The target is a lumazine-binding protein from Holophagaceae, and the sequence shown may be one domain of it. The binder is a 79-residue minibinder.

Target sequence: MPRGESKYVGTIRGNLALSPGAGLALGPEDACRAIKRTVSAFTEAWYWGDEAALRATLHPDHLNRLLTLGDDKRPLGVQAALGAGIAPERRTASIRVLDLRPASASAVAELHGWVVHLHLAKASGAWRVVNALWETRPVQGA

Starting design of the binder: GYPATLTITDDPNSRGYVEIEVSKEGSNEEHPVKLPKKEVNRELILKALKIMLEDAVEDGFISEEEKKELYEEAEEELQ

Folding the sequences together gives this model.
Amino acid sequence: MPRGESKYVGTIRGNLALSPGAGLALGPEDACRAIKRTVSAFTEAWYWGDEAALRATLHPDHLNRLLTLGDDKRPLGVQAALGAGIAPERRTASIRVLDLRPASASAVAELHGWVVHLHLAKASGAWRVVNALWETRPVQGA
Amino acid sequence: GYPATLTITDDPNSRGYVEIEVSKEGSNEEHPVKLPKKEVNRELILKALKIMLEDAVEDGFISEEEKKELYEEAEEELQ
């Protein structure tokens, strides 16, 4: 019988197994990967309520605006609750880089209950979030 | 399209996470989920994986057949 060949790079043995991470090379060969890494860190920090980690993904000139998590009615507040109330198995992200230029990019992250539209800039060798637009989305049974 | 790769990684530099990811070489898209290492077990990994793979199918990133194959392989490898 033929085998359906799945690509599985790592295994869990006993407790957990390590697999070699993709190179974390920052450089000319993979700006798209670097942006995906920044967006992934952004979504992780949001899910885990880790403000220090969240700040590390943000452009320093925009921190005050970016830490106001979204009410499109131009709200005054910082949302007190981040994604930390969501069950761990549902803390998924679908990340796409939409445009990529030498020093700017756009991306979208689909999260549990939210879509986040992101603009990023390359500053001091690192990609940082400059703009985040938060949009609620229905949670589906999927 | 390029074949999808499922990785499950215990990152020693991480703040105690196990990362599950479906990716494709050269793609502008990826589907990660990170689980707290202190809470992770086979059941949690498989629950998160199922949700992530379903999202990936919905996005057109993988096929239903790829989802089935990746899930079954993970089930077997995690025994």

Every structure and every binding effect on this page is computed; none is measured.

The site combines a helix carrying the target's K36, R37, S40, E44 and W48, a short stretch at P88, E89 and R90, a strand running from A93 to V97, and a loop from Y8 to A17. It mixes charged side chains with greasy patches. In the starting design, binder residues N28 to P36 run along the target's strand and reach its helix. N28, E30 and P32 make backbone-to-backbone hydrogen bonds with the target's V97, I95 and A93. The binder's K34 forms a salt bridge with the target's E44. The binder's first helix brings L44, K47, A48 and I51 to the target's E89, with D55 and D59 bonding to the target's T92 and S94.

Each step below edits the best design so far and is compared with it.

## Step 1: T5→I/N13→D/E30→V

In the binder's first strand, T5 has no lasting contact with the target, and neither does N13 in the loop that follows. E30 sits in the third strand, against the target's K36 and I95, with a backbone pairing to I95.

Together the edits bring a plain predicted gain, and all three are carried forward. I5 now rests on the target's R13, D13 still touches nothing, and V30 keeps every contact E30 had. A greasy valine may suit I95 better than a charged glutamate does, but the three edits are not separated.

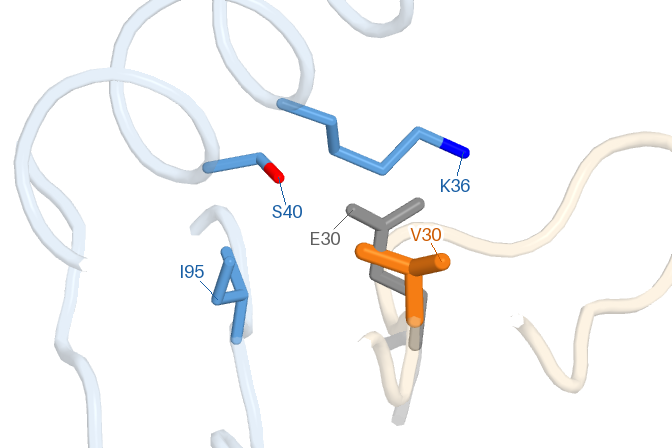
Binder edit E30→V, old side chain in gray and new one in orange, with the target's K36, S40 and I95 in blue. Each close-up shows one of several predicted models, with close polar atoms joined by dashes; the text counts only contacts that most of the models share.

## Step 2: V40→E

V40 lies in the binder loop leading into the first helix. It has no lasting contact with the target, and the edit swaps a greasy side chain for a negatively charged one.

The result is a large predicted loss, so V40 stays. The variant has no reliable predicted placement on the target, which leaves no new contacts to read. Since V40 touches nothing to begin with, the contacts don't explain the drop.

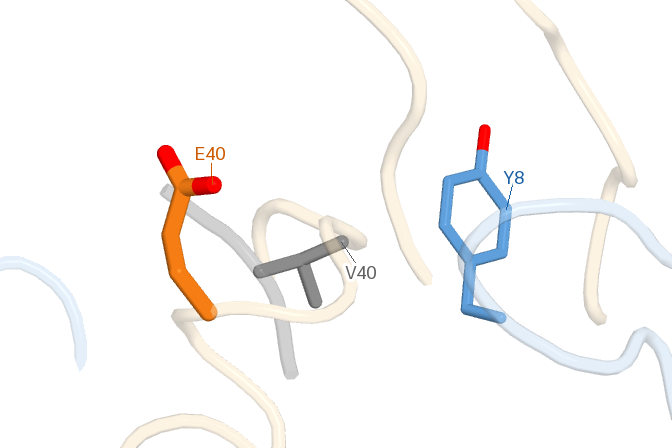
Binder edit V40→E, laid onto the earlier design's pose, with the target's Y8.

## Step 3: L6→W/N28→W

L6, in the first strand, only grazes the target's T11 and R13. N28 is a loop residue that does more: it pairs backbone to backbone with the target's V97, its side chain also bonds to V97's backbone, and it rests against that residue.

A large predicted loss follows, and neither tryptophan is kept. The prediction no longer settles on one way of docking. Tryptophan is far bulkier than leucine or asparagine, so crowding is a plausible cause, though the pair can't show at which position.

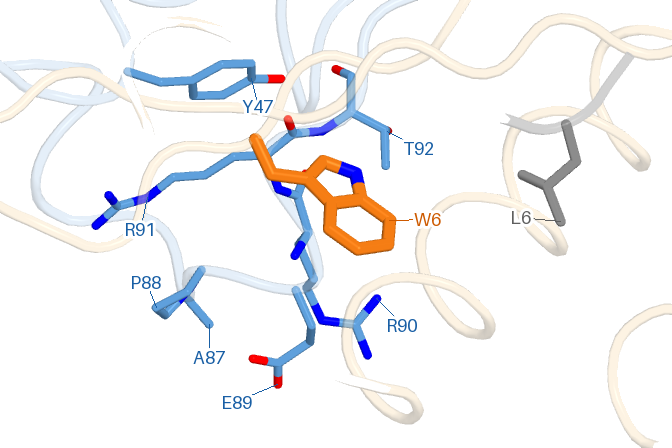
Binder edit L6→W, laid onto the earlier design's pose, with the target's Y47, A87, P88, E89, R90, R91 and T92.

## Step 4: I51→M

I51 is on the first helix of the binder, where it lies against the target's E89 and R90. Methionine is also greasy, but longer and more flexible.

This single edit gives a plain predicted loss, and the best design so far keeps I51. M51 still meets R90 but no longer E89. The pose also shifts, and I5 comes away from the target's R13. The compact isoleucine probably fills this spot better.

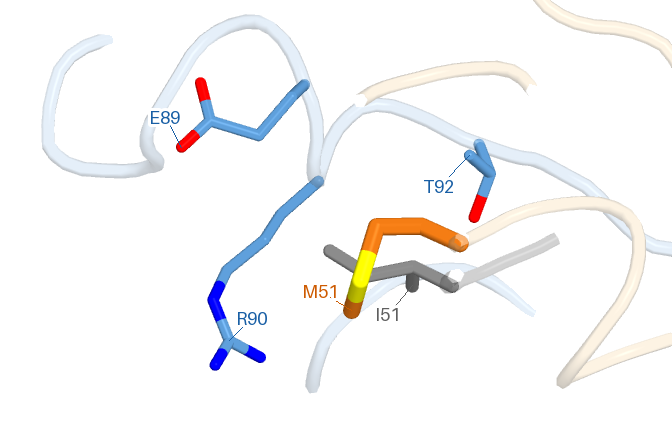
Binder edit I51→M, with the target's E89, R90 and T92.

## Step 5: L35→W/A48→S

L35, in the third strand, rests on the target's P88. A48, on the first helix, lies against the target's E89.

No clear change is predicted, and the best design so far stands. W35 leaves P88 for the target's W48, while S48 keeps its contact with E89 and adds a side-chain hydrogen bond to that residue's backbone. Elsewhere K34's backbone bonds to W48, E39 reaches W48 and L44 reaches P88, but I5 loses R13 and K47 loses E89. These gains and losses may roughly cancel.

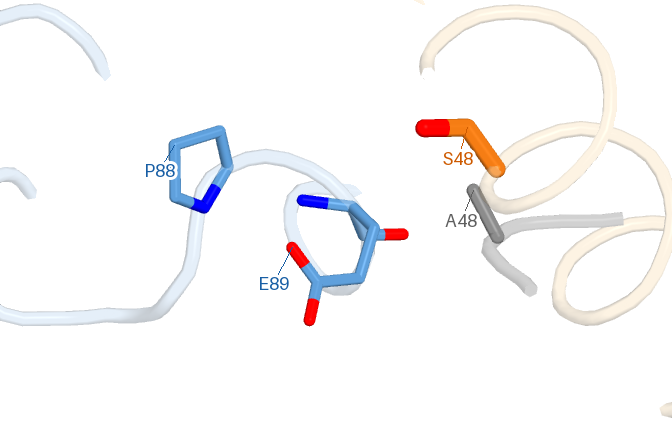
Binder edit A48→S, with the target's P88 and E89.

## Step 6: H31→Q/I51→Y

H31 is a third-strand residue lying against the target's S94. I51 is the helix residue that touches the target's E89 and R90.

The prediction is a large loss, and both original residues remain. No dependable pose comes out, so the new side chains have no contacts to report. Tyrosine is larger than isoleucine and carries a polar group, which may not suit the I51 spot, but the edit at H31 could be just as responsible.

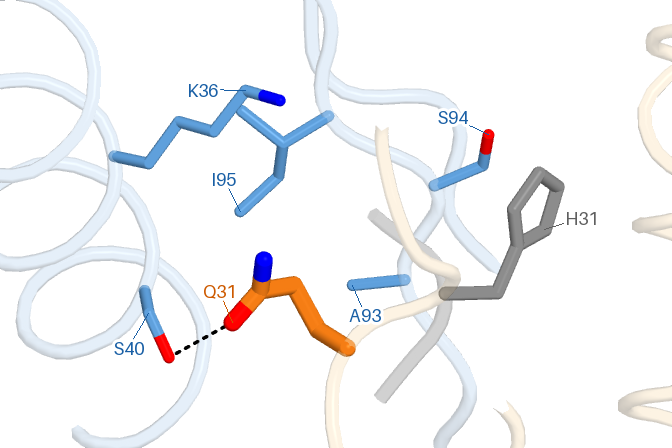
Binder edit H31→Q, with the target's K36, S40, A93, S94 and I95.

## Step 7: I8→V/L35→M/D55→L

I8, in the first strand, has only slight contact with the target's G10, T11 and I12. L35 rests on the target's P88, and D55, on the first helix, hydrogen-bonds to the target's T92.

The three edits are dropped after a large predicted loss, again with no trustworthy placement of the binder. Leucine's side chain can't form the hydrogen bond that D55 offers T92, which may contribute. How much each edit matters is unknown.

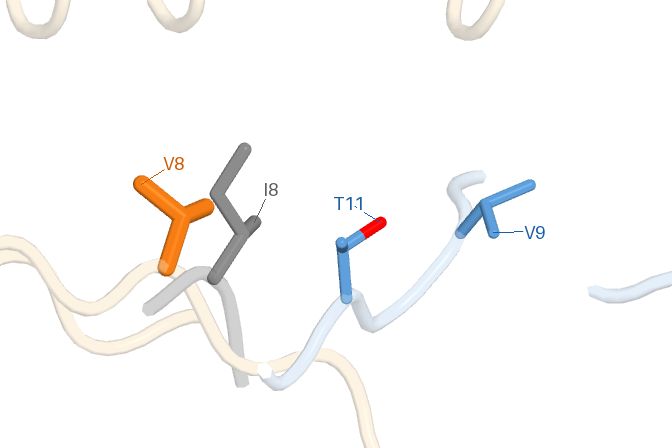
Binder edit I8→V, laid onto the earlier design's pose, with the target's V9 and T11.

## Step 8: P32→I

P32 is in the third strand, beside the target's A93 and I95, and pairs backbone to backbone with A93.

The edit earns a plain predicted gain, and I32 joins the best design so far. The backbone pairing with A93 stays, yet the side-chain contacts with A93 and I95 are no longer listed, and I5 again loses the target's R13 as the pose shifts. The contacts therefore don't explain the gain. One possibility is that isoleucine sits more easily in a strand than proline does.

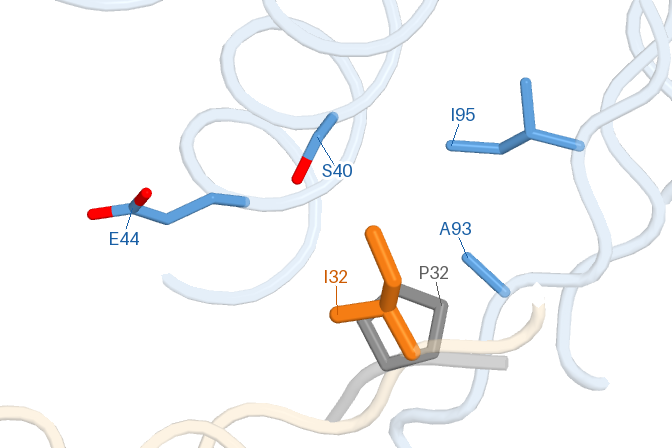
Binder edit P32→I, with the target's S40, E44, A93 and I95.

## Step 9: M52→H

M52, on the first helix, only brushes the target's T92. Histidine replaces a flexible, greasy side chain with a polar ring.

Here the predicted loss is large, and M52 is kept. H52 brushes T92 just as lightly, so the damage shows elsewhere: N28 loses its packing on the target's V97, V30 on I95 and L44 on E89. H31 gains a hydrogen bond to S94, which doesn't make up for it. The added polarity is a likely cause.

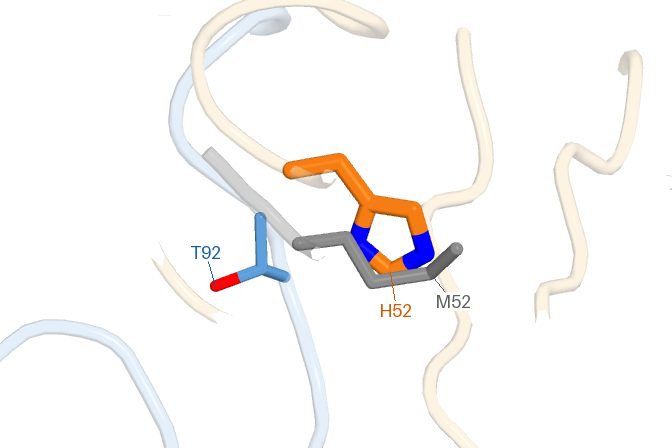
Binder edit M52→H, with the target's T92.

## Step 10: K34→R

K34 reaches from the third strand to the target's helix, where it makes a salt bridge with E44, packs on it and hydrogen-bonds to S40.

Predicted binding stays about level, and K34 is retained. R34 keeps all of those contacts and adds a side-chain hydrogen bond to S40's backbone. Both residues are positively charged, which probably explains why they are interchangeable here.

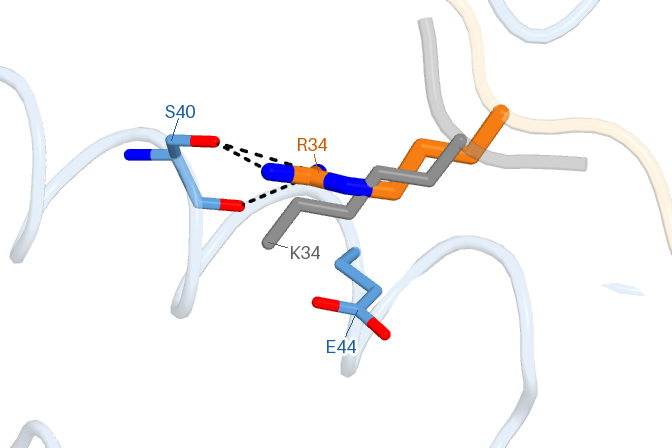
Binder edit K34→R, with the target's S40 and E44.

## Step 11: D11→Y/L70→I

D11, in the loop after the first strand, has no lasting contact with the target. Nor has L70, on the binder's second helix.

The edits make no clear difference to predicted binding and are not carried forward. Y11 finds the target's P20, while I70 still touches nothing. E58 also picks up a hydrogen bond to the target's Q140. New contacts alone evidently don't guarantee a better prediction.

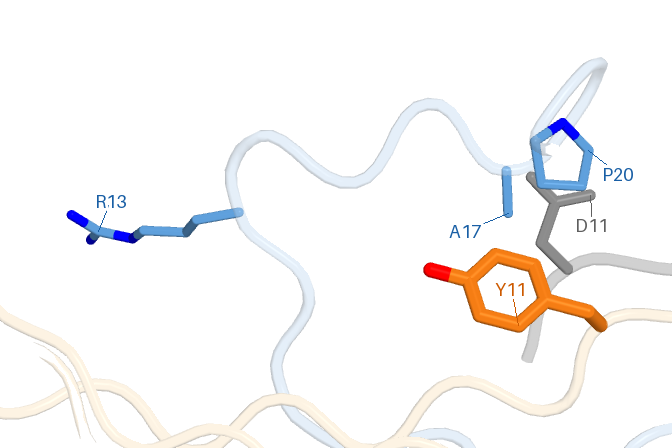
Binder edit D11→Y, with the target's R13, A17 and P20.

## Step 12: S14→R/K68→E

S14 is in the same loop and K68 is on the second helix. Neither has a lasting contact with the target.

A plain gain is predicted, and both edits enter the best design so far. R14 forms salt bridges with the target's E44 and D50 and packs on both. In exchange, R15 gives up its salt bridge with E44, Y17 moves off E44, and D11 now sits near E44 with the same charge. E68 still touches nothing. A positive charge facing two acids is the likely source of the gain, although K68→E isn't tested apart.

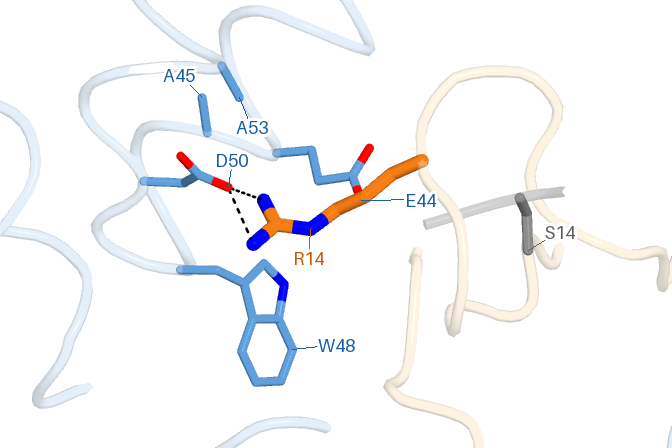
Binder edit S14→R, the old binder laid onto the new pose, with the target's E44, A45, W48, D50 and A53.

## Step 13: P3→S/D13→Q/L44→Y

P3, near the start of the binder, lies against the target's N15, L16 and A17. D13 now has a salt bridge with the target's R37, touches A41 and sits near the like-charged E44. L44 rests on the target's E89.

A plain predicted loss leaves all three originals in place. S3 has one side-chain hydrogen bond, to N15's backbone. Q13 bonds to R37's backbone and packs on R37, and Y44 adds a hydrogen bond to E89. R14, however, loses its contacts with E44. Neutral glutamine can't replace D13's salt bridge, which may be part of the cost.

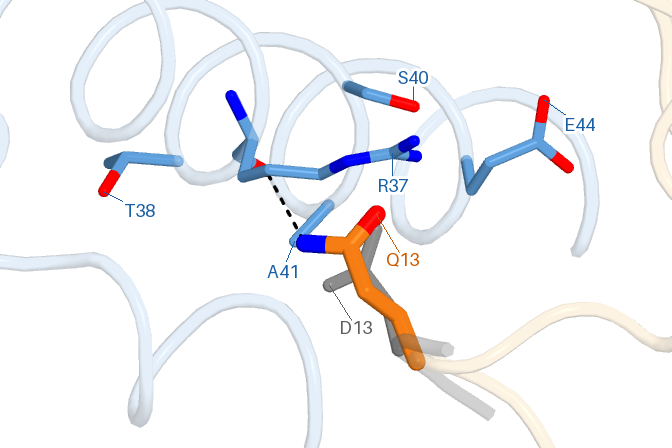
Binder edit D13→Q, with the target's R37, T38, S40, A41 and E44.

## Step 14: R14→A/E29→M

R14 holds the target's E44 and D50 through salt bridges. E29, in the third strand, packs on the target's R96.

Both edits are set aside, with a plain loss in predicted binding. A14 touches nothing, while M29 still packs on R96. D13 also loses its salt bridge with R37, and P36 its contact with W48. Removing R14's charge is a reasonable explanation, but M29 also gives up a negative charge beside a positive R96, and the two effects can't be divided.

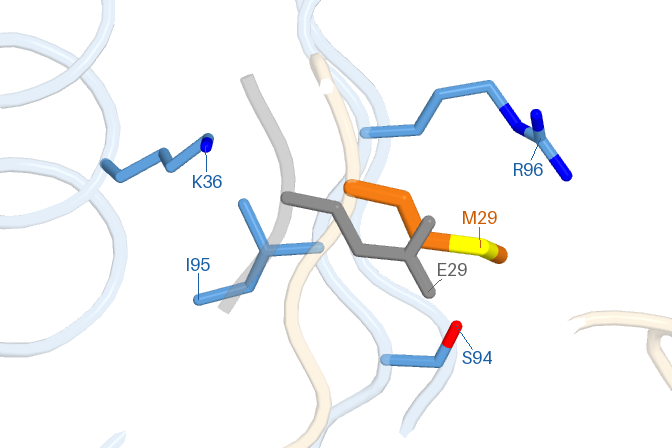
Binder edit E29→M, with the target's K36, S94, I95 and R96.

## Step 15: L6→V/D10→Q/I51→E

L6 now pairs backbone to backbone with the target's I12 and packs on it. D10, further along the first strand, has no lasting contact. I51 lies against the target's E89 and R90.

The predicted loss is large, and nothing is carried forward. V6 loses I12 altogether, although Q10 now packs there. E51 gains a salt bridge with R90 but no longer packs on E89, and R14's hold on E44 and D50 weakens. A negative charge at 51 is likely to sit poorly near E89, but the changes at 6 and 10 may matter too.

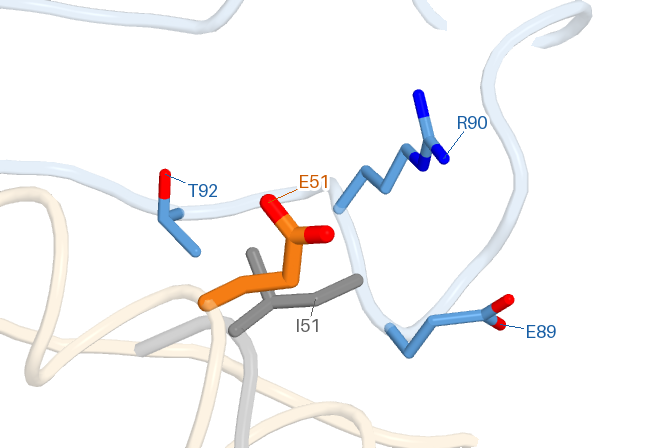
Binder edit I51→E, with the target's E89, R90 and T92.

## Step 16: P3→K/K37→Q

P3 again lies against the target's N15, L16 and A17. K37, in the loop before the first helix, has no lasting contact.

The outcome is a plain predicted loss, so P3 and K37 remain. Neither K3 nor Q37 makes a lasting contact. D13 loses its salt bridge with the target's R37 and R14 its packing on E44, while R15 and Y17 return to E44. The lost packing at position 3 may be to blame, with K37→Q as an unresolved partner.

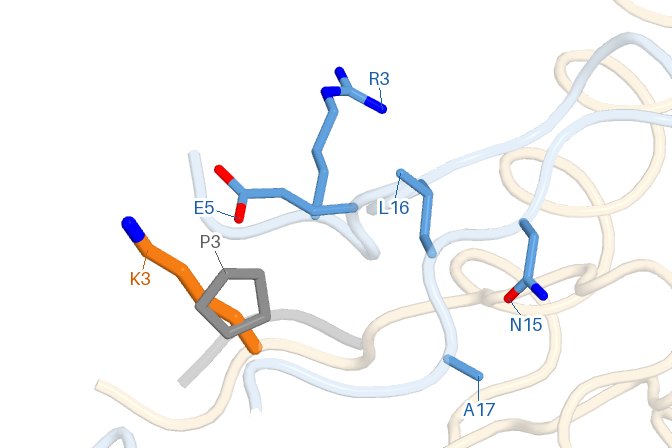
Binder edit P3→K, with the target's R3, E5, N15, L16 and A17.

## Step 17: A4→P/K34→R/M52→L

A4, beside P3, has slight contact with the target's G14 and N15. K34 holds E44 and S40, though it also sits near the like-charged R37. M52 brushes T92.

Predicted binding barely moves, and the best design so far is unchanged. P4 gains a backbone pairing with G14, R34 keeps its bonds to E44 and S40, and L52 packs on T92. Against that, D13 loses its salt bridge with R37 and R14 its salt bridge with E44. The edits themselves preserve charge at 34 and greasiness at 52, which may be why little changes.

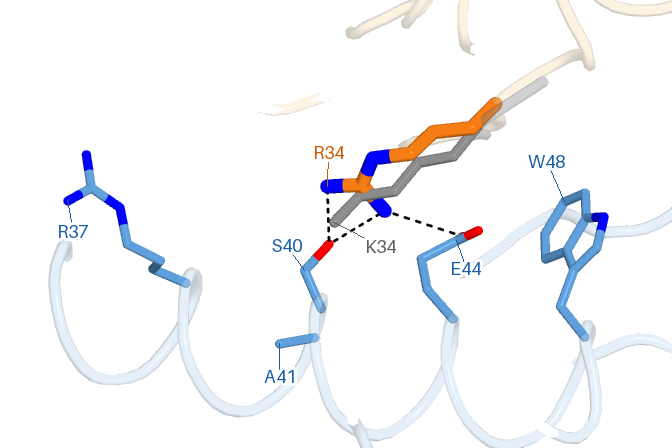
Binder edit K34→R, with the target's R37, S40, A41, E44 and W48.

## Step 18: Y17→F/I32→V

Y17, in the second strand, packs on the target's W48. I32 keeps its backbone pairing with A93.

There is no clear predicted change, and neither edit is adopted. F17 still packs on W48 and V32 still pairs with A93, although R14 loses its contacts with E44. Each new side chain closely resembles the old one, being aromatic at 17 and branched and greasy at 32, which likely accounts for the tie.

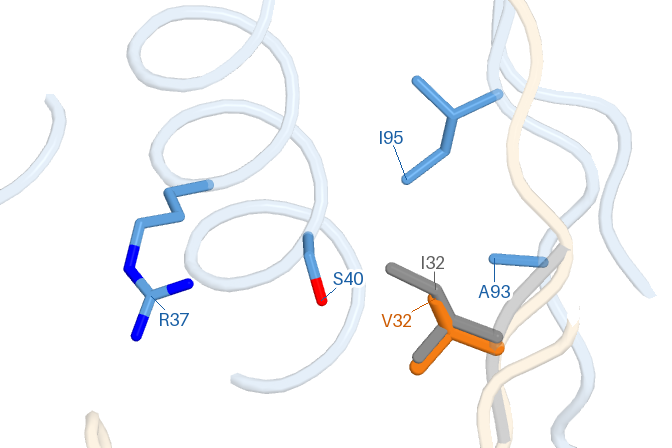
Binder edit I32→V, with the target's R37, S40, A93 and I95.

## What this target wants from a binder

The overall best is the design reached at step 12. It carries T5→I, N13→D, S14→R, E30→V, P32→I and K68→E, and shows a large predicted gain over the starting design.

Final design of the binder: GYPAILTITDDPDRRGYVEIEVSKEGSNEVHIVKLPKKEVNRELILKALKIMLEDAVEDGFISEEEKEELYEEAEEELQ

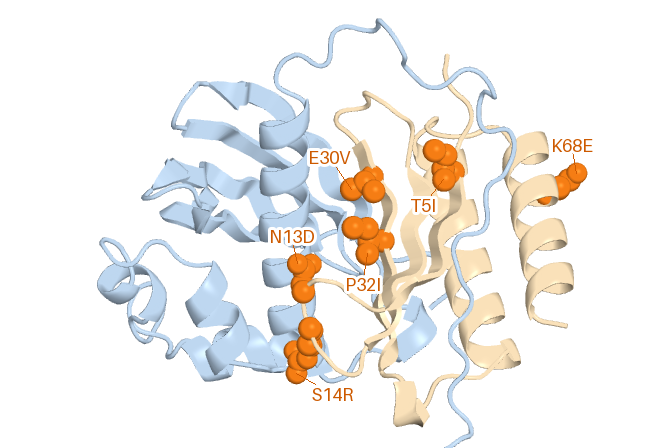
The whole final complex, with the target in pale blue, the binder in pale orange and the side chains that differ from the start as orange spheres.

The predictions favor a binder strand that pairs with the target's strand from A93 to V97. At 32, isoleucine is preferred to proline, and valine appears to serve as well. Valine at 30 belongs to a winning set, though its own share is unknown. N28 bonds to V97, and replacing it with tryptophan, alongside another edit, goes badly.

Facing the target's acidic E44 and D50, positive charge is favored. Lysine and arginine are equivalent at 34, and arginine at 14 comes with a gain, while its loss, in a mixed edit, comes with a decline. D13 complements the target's R37, so a negative charge is the sensible choice there. An aromatic residue at 17 suits W48.

On the first helix, position 51 wants isoleucine. Methionine alone is worse, and tyrosine and glutamate both appear in edits that fall far. Position 52 favors a greasy side chain: leucine is tolerated in a mixed edit, but histidine alone costs a great deal. Near the binder's start, P3 is best left packed against N15, L16 and A17, since both sets of edits that replace it lose ground.

The predictions advise against a charge at 40, even though V40 touches nothing, and give reason for caution with bulk at 6 and 28. They also show that an added contact isn't an improvement by itself: several edits gain one and end level or worse.